# Substitutions in a nanobody against a bS18 acetyltransferase

The starting design was a 112-residue nanobody directed at an alphaproteobacterial [ribosomal protein bS18]-alanine N-acetyltransferase. All structures and outcomes were computed, not measured.

Target: MISVIKKDAFGGLADLHARCFPRGWSSTELAQLAAEPGVIALSAGTPRAAGFILVRVALDEAEVLTLATDPDRRRAGIGRSLLAEALTEARHAGAKTAFLEVSDQNAAAISLYQSAGFVQGGRRRAYYPDGSDALVMEKTLGE

Starting design: EVQLVESGGGLVQAGGSLRLSCVASGITIDNHYMAWYRQPPGNERDWVATILRLGTYYADSVKGRFTVSRDNAKNTLYLQMNSLEPEDTATYYCWDNRHQIWGQGTLVTVSS

Predicted structure:
């Protein structure tokens, strides 16, 4: 079940984020982002989240800030479902275009975003601390 | 013309309740990302509560006491405020993220 992230969940989500990314975000950072105007914060699974997504909508653009899924509980396309629901919310928040940056070494995430209709629009060389490039991907959202 | 108009503010004793309304015109607010903010006298505007299609969430200072809701038929966003405290004194503003618009605000004064 996908729902809005509850305040007391951010500690567990920070742990999940740290398992997915070399530089995990703290529970304080996640909570601060989730409180910003235009930020959509959704999680999947209860009582322990199997994944979460943060998207920021400013004017007519949505940026996927992070999408993390529990590597031990990857079933039935949790990442795809989170992305789909967040983009639906982003349209209702005014977004006409969504974009994101993803490591060119993260084949699973690239495949997920491509299947969701994102296309590569650019590349930032040596963007990440490990020297990998960031692919800049975008998707036009519907009416 | 797109407008948000807040109402329902006033003077209330500590421990009391108020319900604020934010009526939208020129748009329908179904499923919109909307929020309530408040500006205490002499302070910056603070986030209070957000409503999305999938749910609601609240600032720590108001959780358990305030409830945001939406009536699509009346094109109106509500903020039910219970167990009011003097620290809740502020001008309350409605925000629609899609149209990037604020209402004019409605003043709530909580006396001890």
């Amino acid at each position: 079940m996908i729902s809005v992230i509850k305040k007391d969940a951010f500690g567990g989500l920070a742990d999940l984020h740290a398992r997915c990314f070399p530089r995990g975000w703290s529970s304080t950072e996640l909570a601060q982002l989730a409180a910003e105007p235009g930020v959509i914060a959704l999680s999947a699974g209860t009582p322990r989240a199997a994944g979460f997504i943060l998207v920021r909508v400013a004017l007519d653009e949505a940026e996927v800030l992070t999408l993390a899924t529990d590597p031990d509980r990857r079933r039935a396309g949790i990442g795809r479902s989170l992305l789909a629901e967040a983009l639906t919310e982003a349209r209702h928040a005014g977004a006409k275009t969504a974009f994101l940056e993803v490591s060119d070494q993260n084949a699973a995430a690239i495949s997920l975003y491509q299947s969701a209709g994102f296309v590569q629009g650019g590349r930032r060389r040596a963007y990440y601390p490990d020297g990998s490039d960031a692919l800049v991907m975008e998707k036009t959202l519907g009416e | 013309e797109v407008q948000l108009v807040e109402s329902g503010g006033g003077l209330v004793q500590a421990g009391g309740s108020l319900r604020l309304s934010c009526v939208a015109s020129g748009i329908t607010i179904d499923n919109h990302y909307m929020a309530w903010y408040r500006q205490p006298p002499g302070n910056e505007r603070d986030w209070v509560a957000t409503i999305l299609r999938l749910g609601t969430y609240y600032a720590d200072s108001v959780k358990g006491r305030f409830t945001v809701s939406r009536d699509n038929a009346k094109n109106t966003l509500y903020l039910q405020m219970n167990s009011l405290e003097p620290e809740d004194t502020a001008t309350y503003y409605c925000w629609d993220n899609r149209h990037q618009i604020w209402g004019q605000g409605t003043l709530v004064t909580v006396s001890s």

Numbering is sequential along each chain, rather than by an antibody scheme. The nanobody's CDR2 lay across a target helix and the adjacent strands, with its Arg53 forming salt bridges to the helix's Glu85 and Glu89. Binder Tyr33 and Tyr57 reached the target's Ala34–Ile40 stretch, while CDR3 met the helix end around target Ala93. In the framework, binder Asp60 paired with target Lys7.

## Trial 1: Tyr57→Lys

The predicted binding verdict on Tyr57→Lys, in CDR2, was an improvement. Tyrosine had rested on target Val4 and hydrogen-bonded to the backbone of Ala34 and Val39. In a shifted pose, lysine kept those bonds, added one to the Glu36 backbone and traded Val4 for Pro37. Its ammonium group probably suited the carbonyls where this target helix turns into a loop. This variant became the working design.

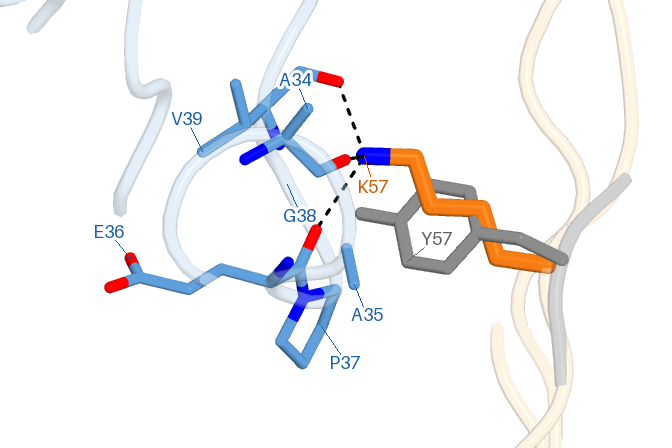
Tyr57→Lys near target Ala34–Val39, with the old binder laid onto the new pose (old side chain gray, new orange, target blue). The close-ups each come from a single predicted structure, whose polar contacts are dashed; a bond that most other predictions lack is treated as absent in the text.

## Trial 2: Asn31→Leu/Leu54→Tyr/Asn97→Tyr

The Asn31→Leu/Leu54→Tyr/Asn97→Tyr substitutions sharply reduced predicted affinity, and no reliable pose emerged. Binder Asn31 had grazed target His92, Leu54 had lain against Val4 and Glu89, and Asn97 had bonded to the backbone of Leu59 and Ala93. Two new rings may have crowded the interface, though the effects could not be separated.

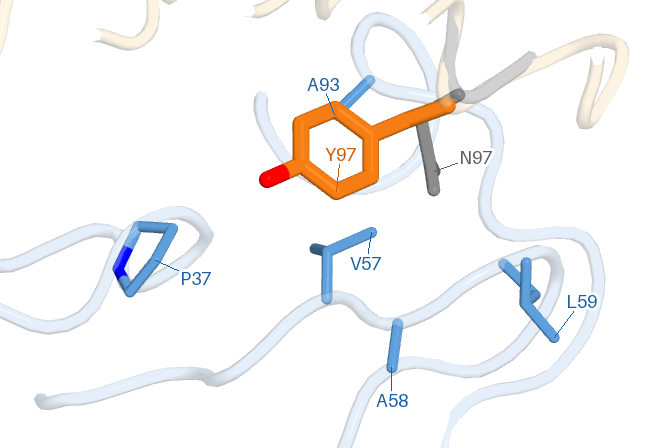
Asn97→Tyr near target Leu59 and Ala93, with the variant laid onto the earlier pose.

## Trial 3: Tyr33→His/Lys57→Gln/Trp95→Met

Introduced into the working design, Tyr33→His/Lys57→Gln/Trp95→Met produced a large loss in predicted binding. The pose moved, and binder Gln57 touched target Val4 without any of lysine's backbone bonds. His33 lacked tyrosine's bond to target Gly38, and Met95 gave up tryptophan's contact with Leu59. Any of these losses could have contributed.

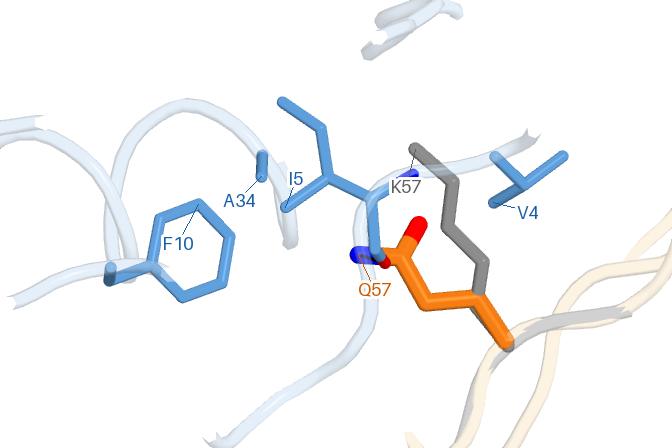
Lys57→Gln near target Val4 and Ala34, with the old binder laid onto the new pose.

## Trial 4: Leu52→Ile/Asn97→Gly/Gln100→Arg

Leu52→Ile/Asn97→Gly/Gln100→Arg seemed to help binding in the model. In CDR2, Ile52 settled against target Val4 and Glu89, where leucine had made only glancing contacts elsewhere. In CDR3, Gly97 surrendered asparagine's hydrogen bonds, while Arg100 lay on target Leu59 as glutamine had. Binder Tyr33 gained bonds to the backbone of target Pro37 and His92. The fit may have been closer, but this trial could not apportion credit. All three substitutions entered the working design.

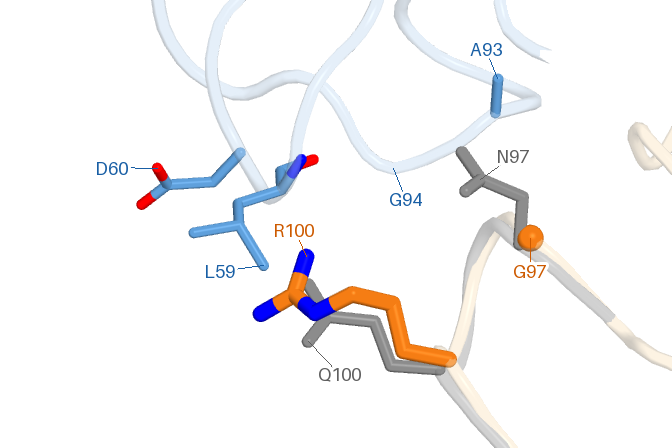
Asn97→Gly/Gln100→Arg near target Leu59 and Ala93, with the old binder laid onto the new pose.

## Trial 5: Arg98→Asn

Following Arg98→Asn in CDR3, predicted binding was greatly reduced, with no trustworthy pose. Arginine had packed against target Arg91 and His92 and bonded to the backbone of both, despite Arg91's like charge. Asparagine was probably too short to span this helix end.

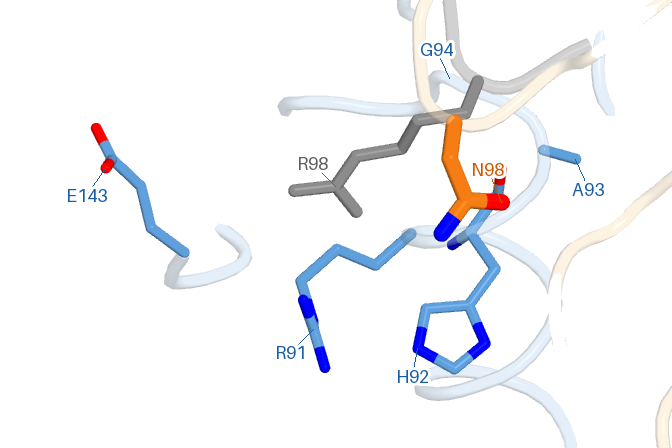
Arg98→Asn near target Arg91 and His92.

## Trial 6: His32→Ser/Leu54→Asn/Lys57→Phe

The computed verdict on His32→Ser/Leu54→Asn/Lys57→Phe was much worse binding, and the pose was uncertain. Binder His32 had only brushed target His92, but Leu54 had covered Leu42 and Glu89. A polar residue there, or a ring unable to donate Lys57's hydrogen bonds, could each have been costly.

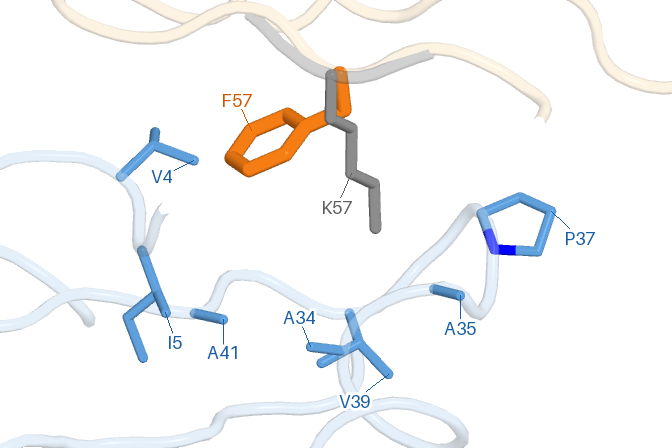
Lys57→Phe near target Ala34, Pro37 and Val39, with the variant laid onto the earlier pose.

## Trial 7: Asn31→Glu/Tyr33→Trp/Leu54→Val

The Asn31→Glu/Tyr33→Trp/Leu54→Val substitutions lowered predicted affinity steeply, leaving no dependable pose. In CDR1, Asn31 had touched target His92, and Tyr33 had bridged Pro37 and His92. Added negative charge near an acidic helix, a bulkier ring and shorter reach toward target Leu42 were all possible causes.

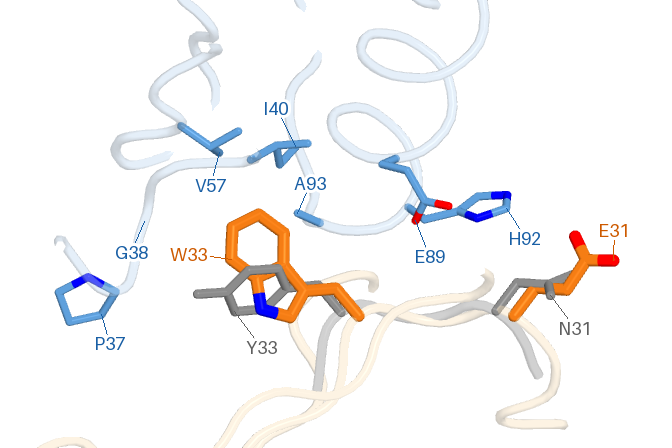
Tyr33→Trp/Asn31→Glu near target Pro37, Glu89 and His92.

## Trial 8: Arg53→His

In the working design, Arg53→His caused a large loss in modelled binding, and the binder could not be placed with confidence. Histidine, shorter and mostly uncharged, presumably could not replace arginine's salt bridges to target Glu85 and Glu89.

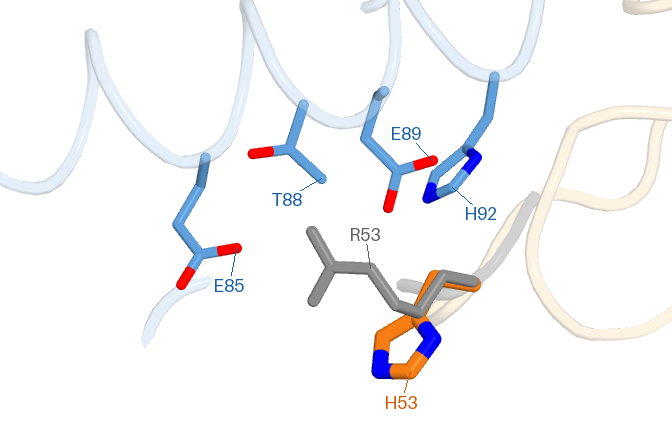
Arg53→His near target Glu85 and Glu89, with the variant laid onto the earlier pose.

## Trial 9: Asn31→Gly/Tyr33→Phe/Ile52→Val

Asn31→Gly/Tyr33→Phe/Ile52→Val seemed to hurt predicted binding badly, and no convincing pose remained. Each substitution trimmed a contacting side chain: the one against target His92, the hydroxyl that likely bonded to Pro37, and a carbon beside Val4. Their individual costs were unresolved.

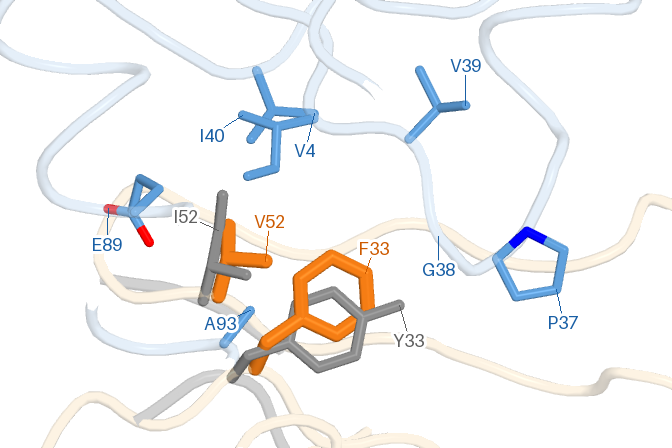
Tyr33→Phe/Ile52→Val near target Val4, Pro37 and Glu89.

## Trial 10: Asn31→Leu/His32→Asn/Ile52→Lys

After Asn31→Leu/His32→Asn/Ile52→Lys, computed binding was much weaker and the pose unreliable. The two CDR1 substitutions altered residues bordering target His92. Binder Lys52 brought charge to the nonpolar contact with target Val4, a plausible liability even with Glu89 nearby, but it was not tested alone.

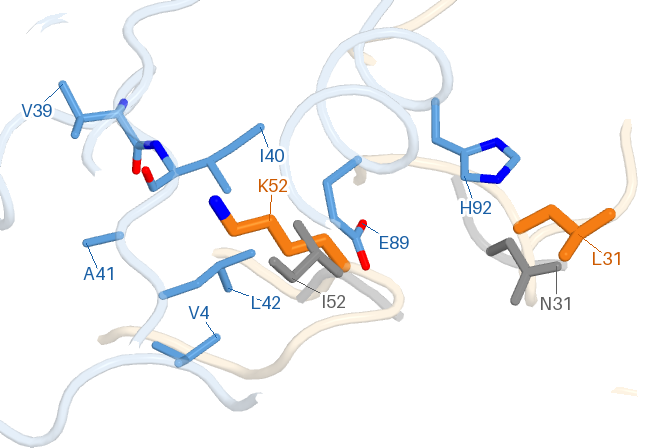
Ile52→Lys/Asn31→Leu near target Val4, Glu89 and His92, with the variant laid onto the earlier pose.

## Trial 11: Lys57→Tyr

For the reversion Lys57→Tyr, the predicted verdict was far poorer binding. Tyrosine lay on target Val4 and bonded to the Ala41 backbone, abandoning Ala34, Glu36 and Val39. Binder Tyr33 also switched from target Pro37 to Gly38. As in trial 1, lysine appeared the better match for this loop.

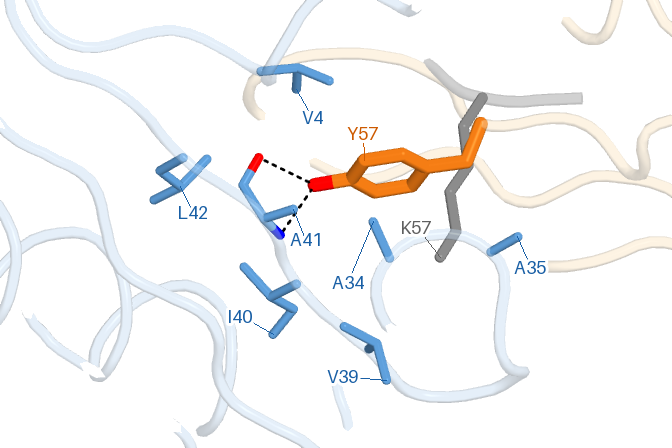
Lys57→Tyr near target Val4, Ala34, Val39 and Ala41.

## Trial 12: Gly97→Val

The Gly97→Val substitution greatly reduced predicted affinity and yielded no credible pose. Glycine had only skimmed target His92–Gly94, so lost contacts explained little. Asparagine had been accommodated here earlier, suggesting that valine's branching close to the backbone crowded the site or strained CDR3.

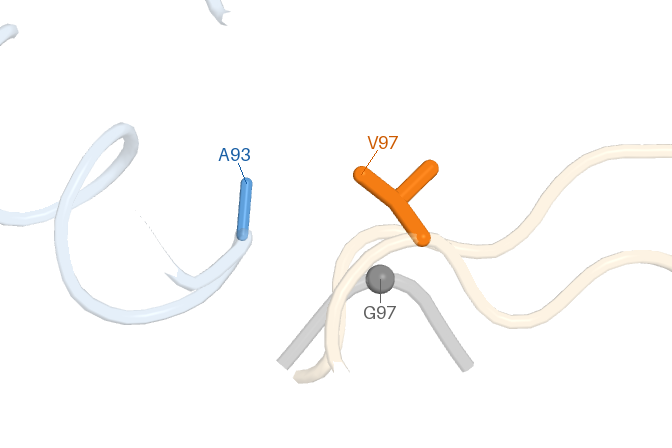
Gly97→Val near target Ala93.

## Trial 13: Arg98→Ile

Placed in the working design, Arg98→Ile produced a loss in predicted binding. Isoleucine still touched target His92 but lost the Arg91 contact and the bonds to both residues' backbones. Nonpolar contact apparently replaced only part of arginine's role.

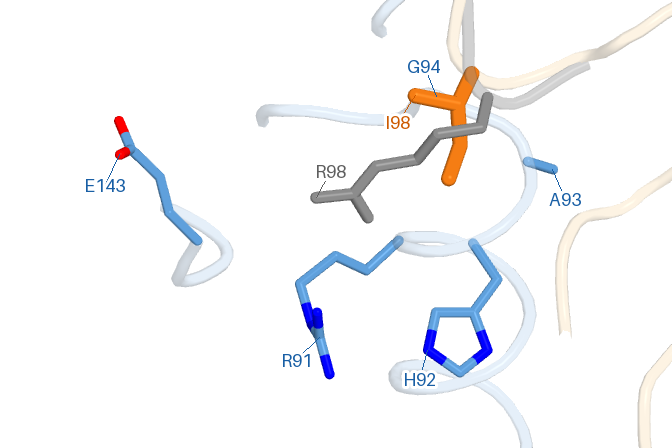
Arg98→Ile near target Arg91 and His92.

## Trial 14: Arg100→Gln

Arg100→Gln seemed to hurt modelled binding. Glutamine bonded to the backbone of target Leu59 instead of packing against that residue. This reversion isolated a benefit of arginine, perhaps from its longer side chain or its charge near the target's Asp60, although no salt bridge was seen.

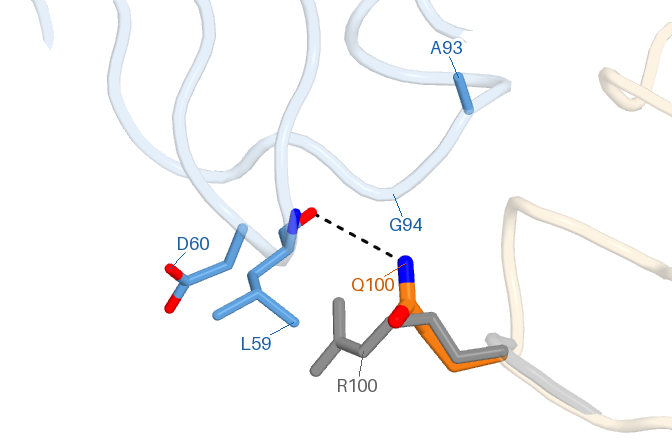
Arg100→Gln near target Leu59 and Asp60.

## Trial 15: Tyr33→Met/Lys57→Val/Arg98→Glu

Following Tyr33→Met/Lys57→Val/Arg98→Glu, predicted binding fell steeply. Binder Met33 touched target Ile40 and Ala93 but lost the Pro37 bond, and Val57 scarcely reached Val4. Glu98 bonded to target His92 yet made no salt bridge to Arg91. Several backbone bonds disappeared together, so no one substitution could be blamed.

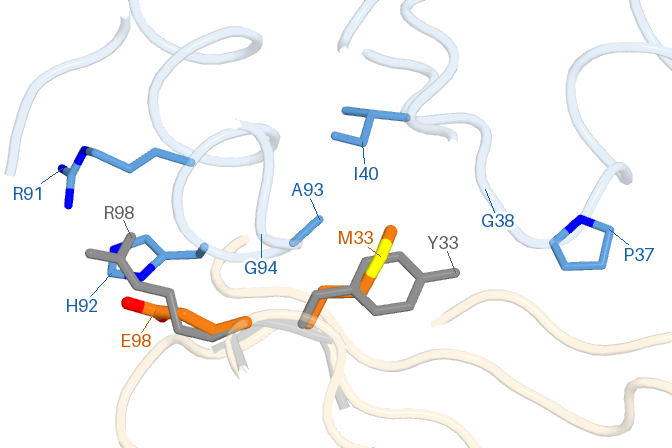
Arg98→Glu/Tyr33→Met near target Pro37, Arg91 and His92.

## Trial 16: Ile52→Phe

The modelled verdict on Ile52→Phe was a large decline in binding. Phenylalanine kept the contacts with target Val4 and Glu89, and only binder Lys57's packing on target Pro37 was lost. The ring may have been too bulky, but the contacts did not explain so large an effect.

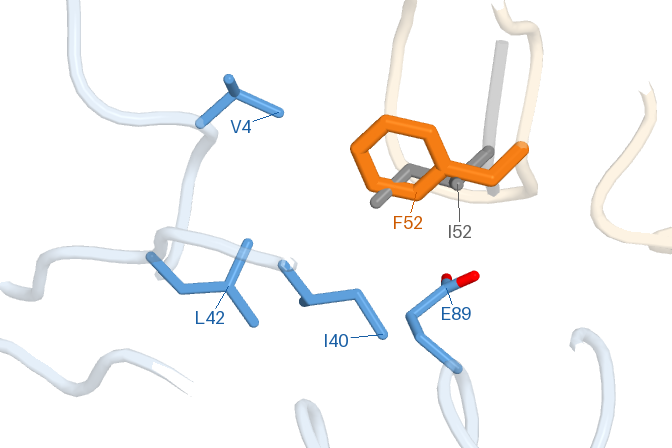
Ile52→Phe near target Val4 and Glu89.

## Trial 17: Arg98→Trp

The Arg98→Trp substitution cut predicted affinity sharply. Tryptophan covered target Arg91 and His92 without bonding to either backbone, and a new bond from binder Arg100 to target Gly94 did not compensate. Like the other replacements here, it suggested that arginine's reach and hydrogen bonding were needed together.

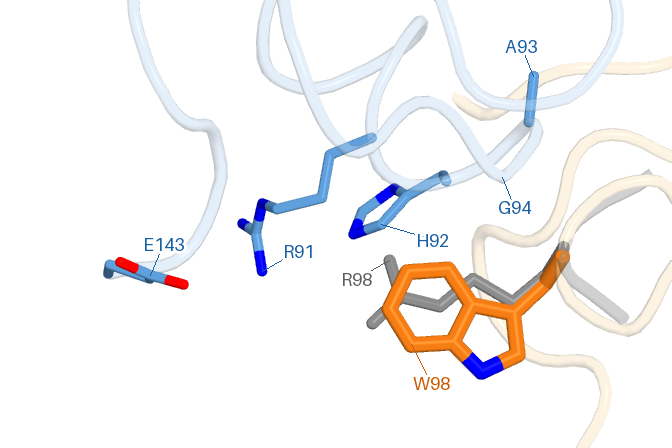
Arg98→Trp near target Arg91, His92 and Gly94.

## The final design and the target's preferences

The best design came from trial 4 and carried Leu52→Ile/Tyr57→Lys/Asn97→Gly/Gln100→Arg. Its interface was modelled with confidence, and its predicted binding was far better than the starting design's.

Final design: EVQLVESGGGLVQAGGSLRLSCVASGITIDNHYMAWYRQPPGNERDWVATIIRLGTKYADSVKGRFTVSRDNAKNTLYLQMNSLEPEDTATYYCWDGRHRIWGQGTLVTVSS

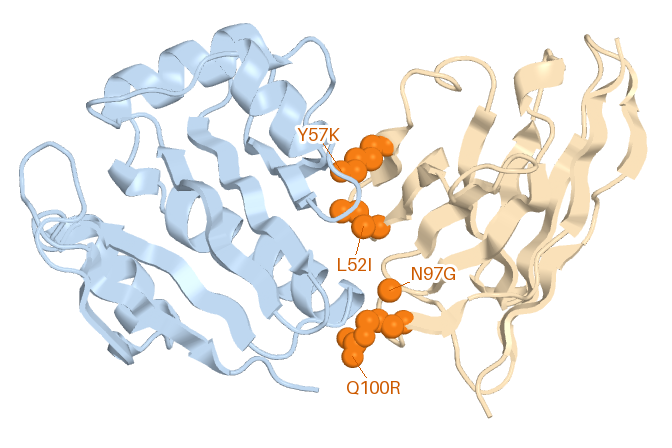
The whole final complex, with the target pale blue, the binder pale orange and side chains differing from the start as orange spheres.

The predictions favored long, positively charged binder side chains: Lys57 at the backbone of target Ala34, Glu36 and Val39, Arg53 at Glu85 and Glu89, Arg98 at the Arg91–His92 helix end, and Arg100 over Leu59. They also favored a medium aliphatic residue at binder position 52, against target Val4, and glycine at 97, though neither was isolated as a gain. Binder Tyr33 and Leu54 looked worth keeping, but were changed only in combinations, and the salt bridge from binder Asp60 to target Lys7 went untested. The clearest things to avoid were rings at binder positions 52, 57 and 98, valine at 97, and shorter, less charged replacements for the interface arginines.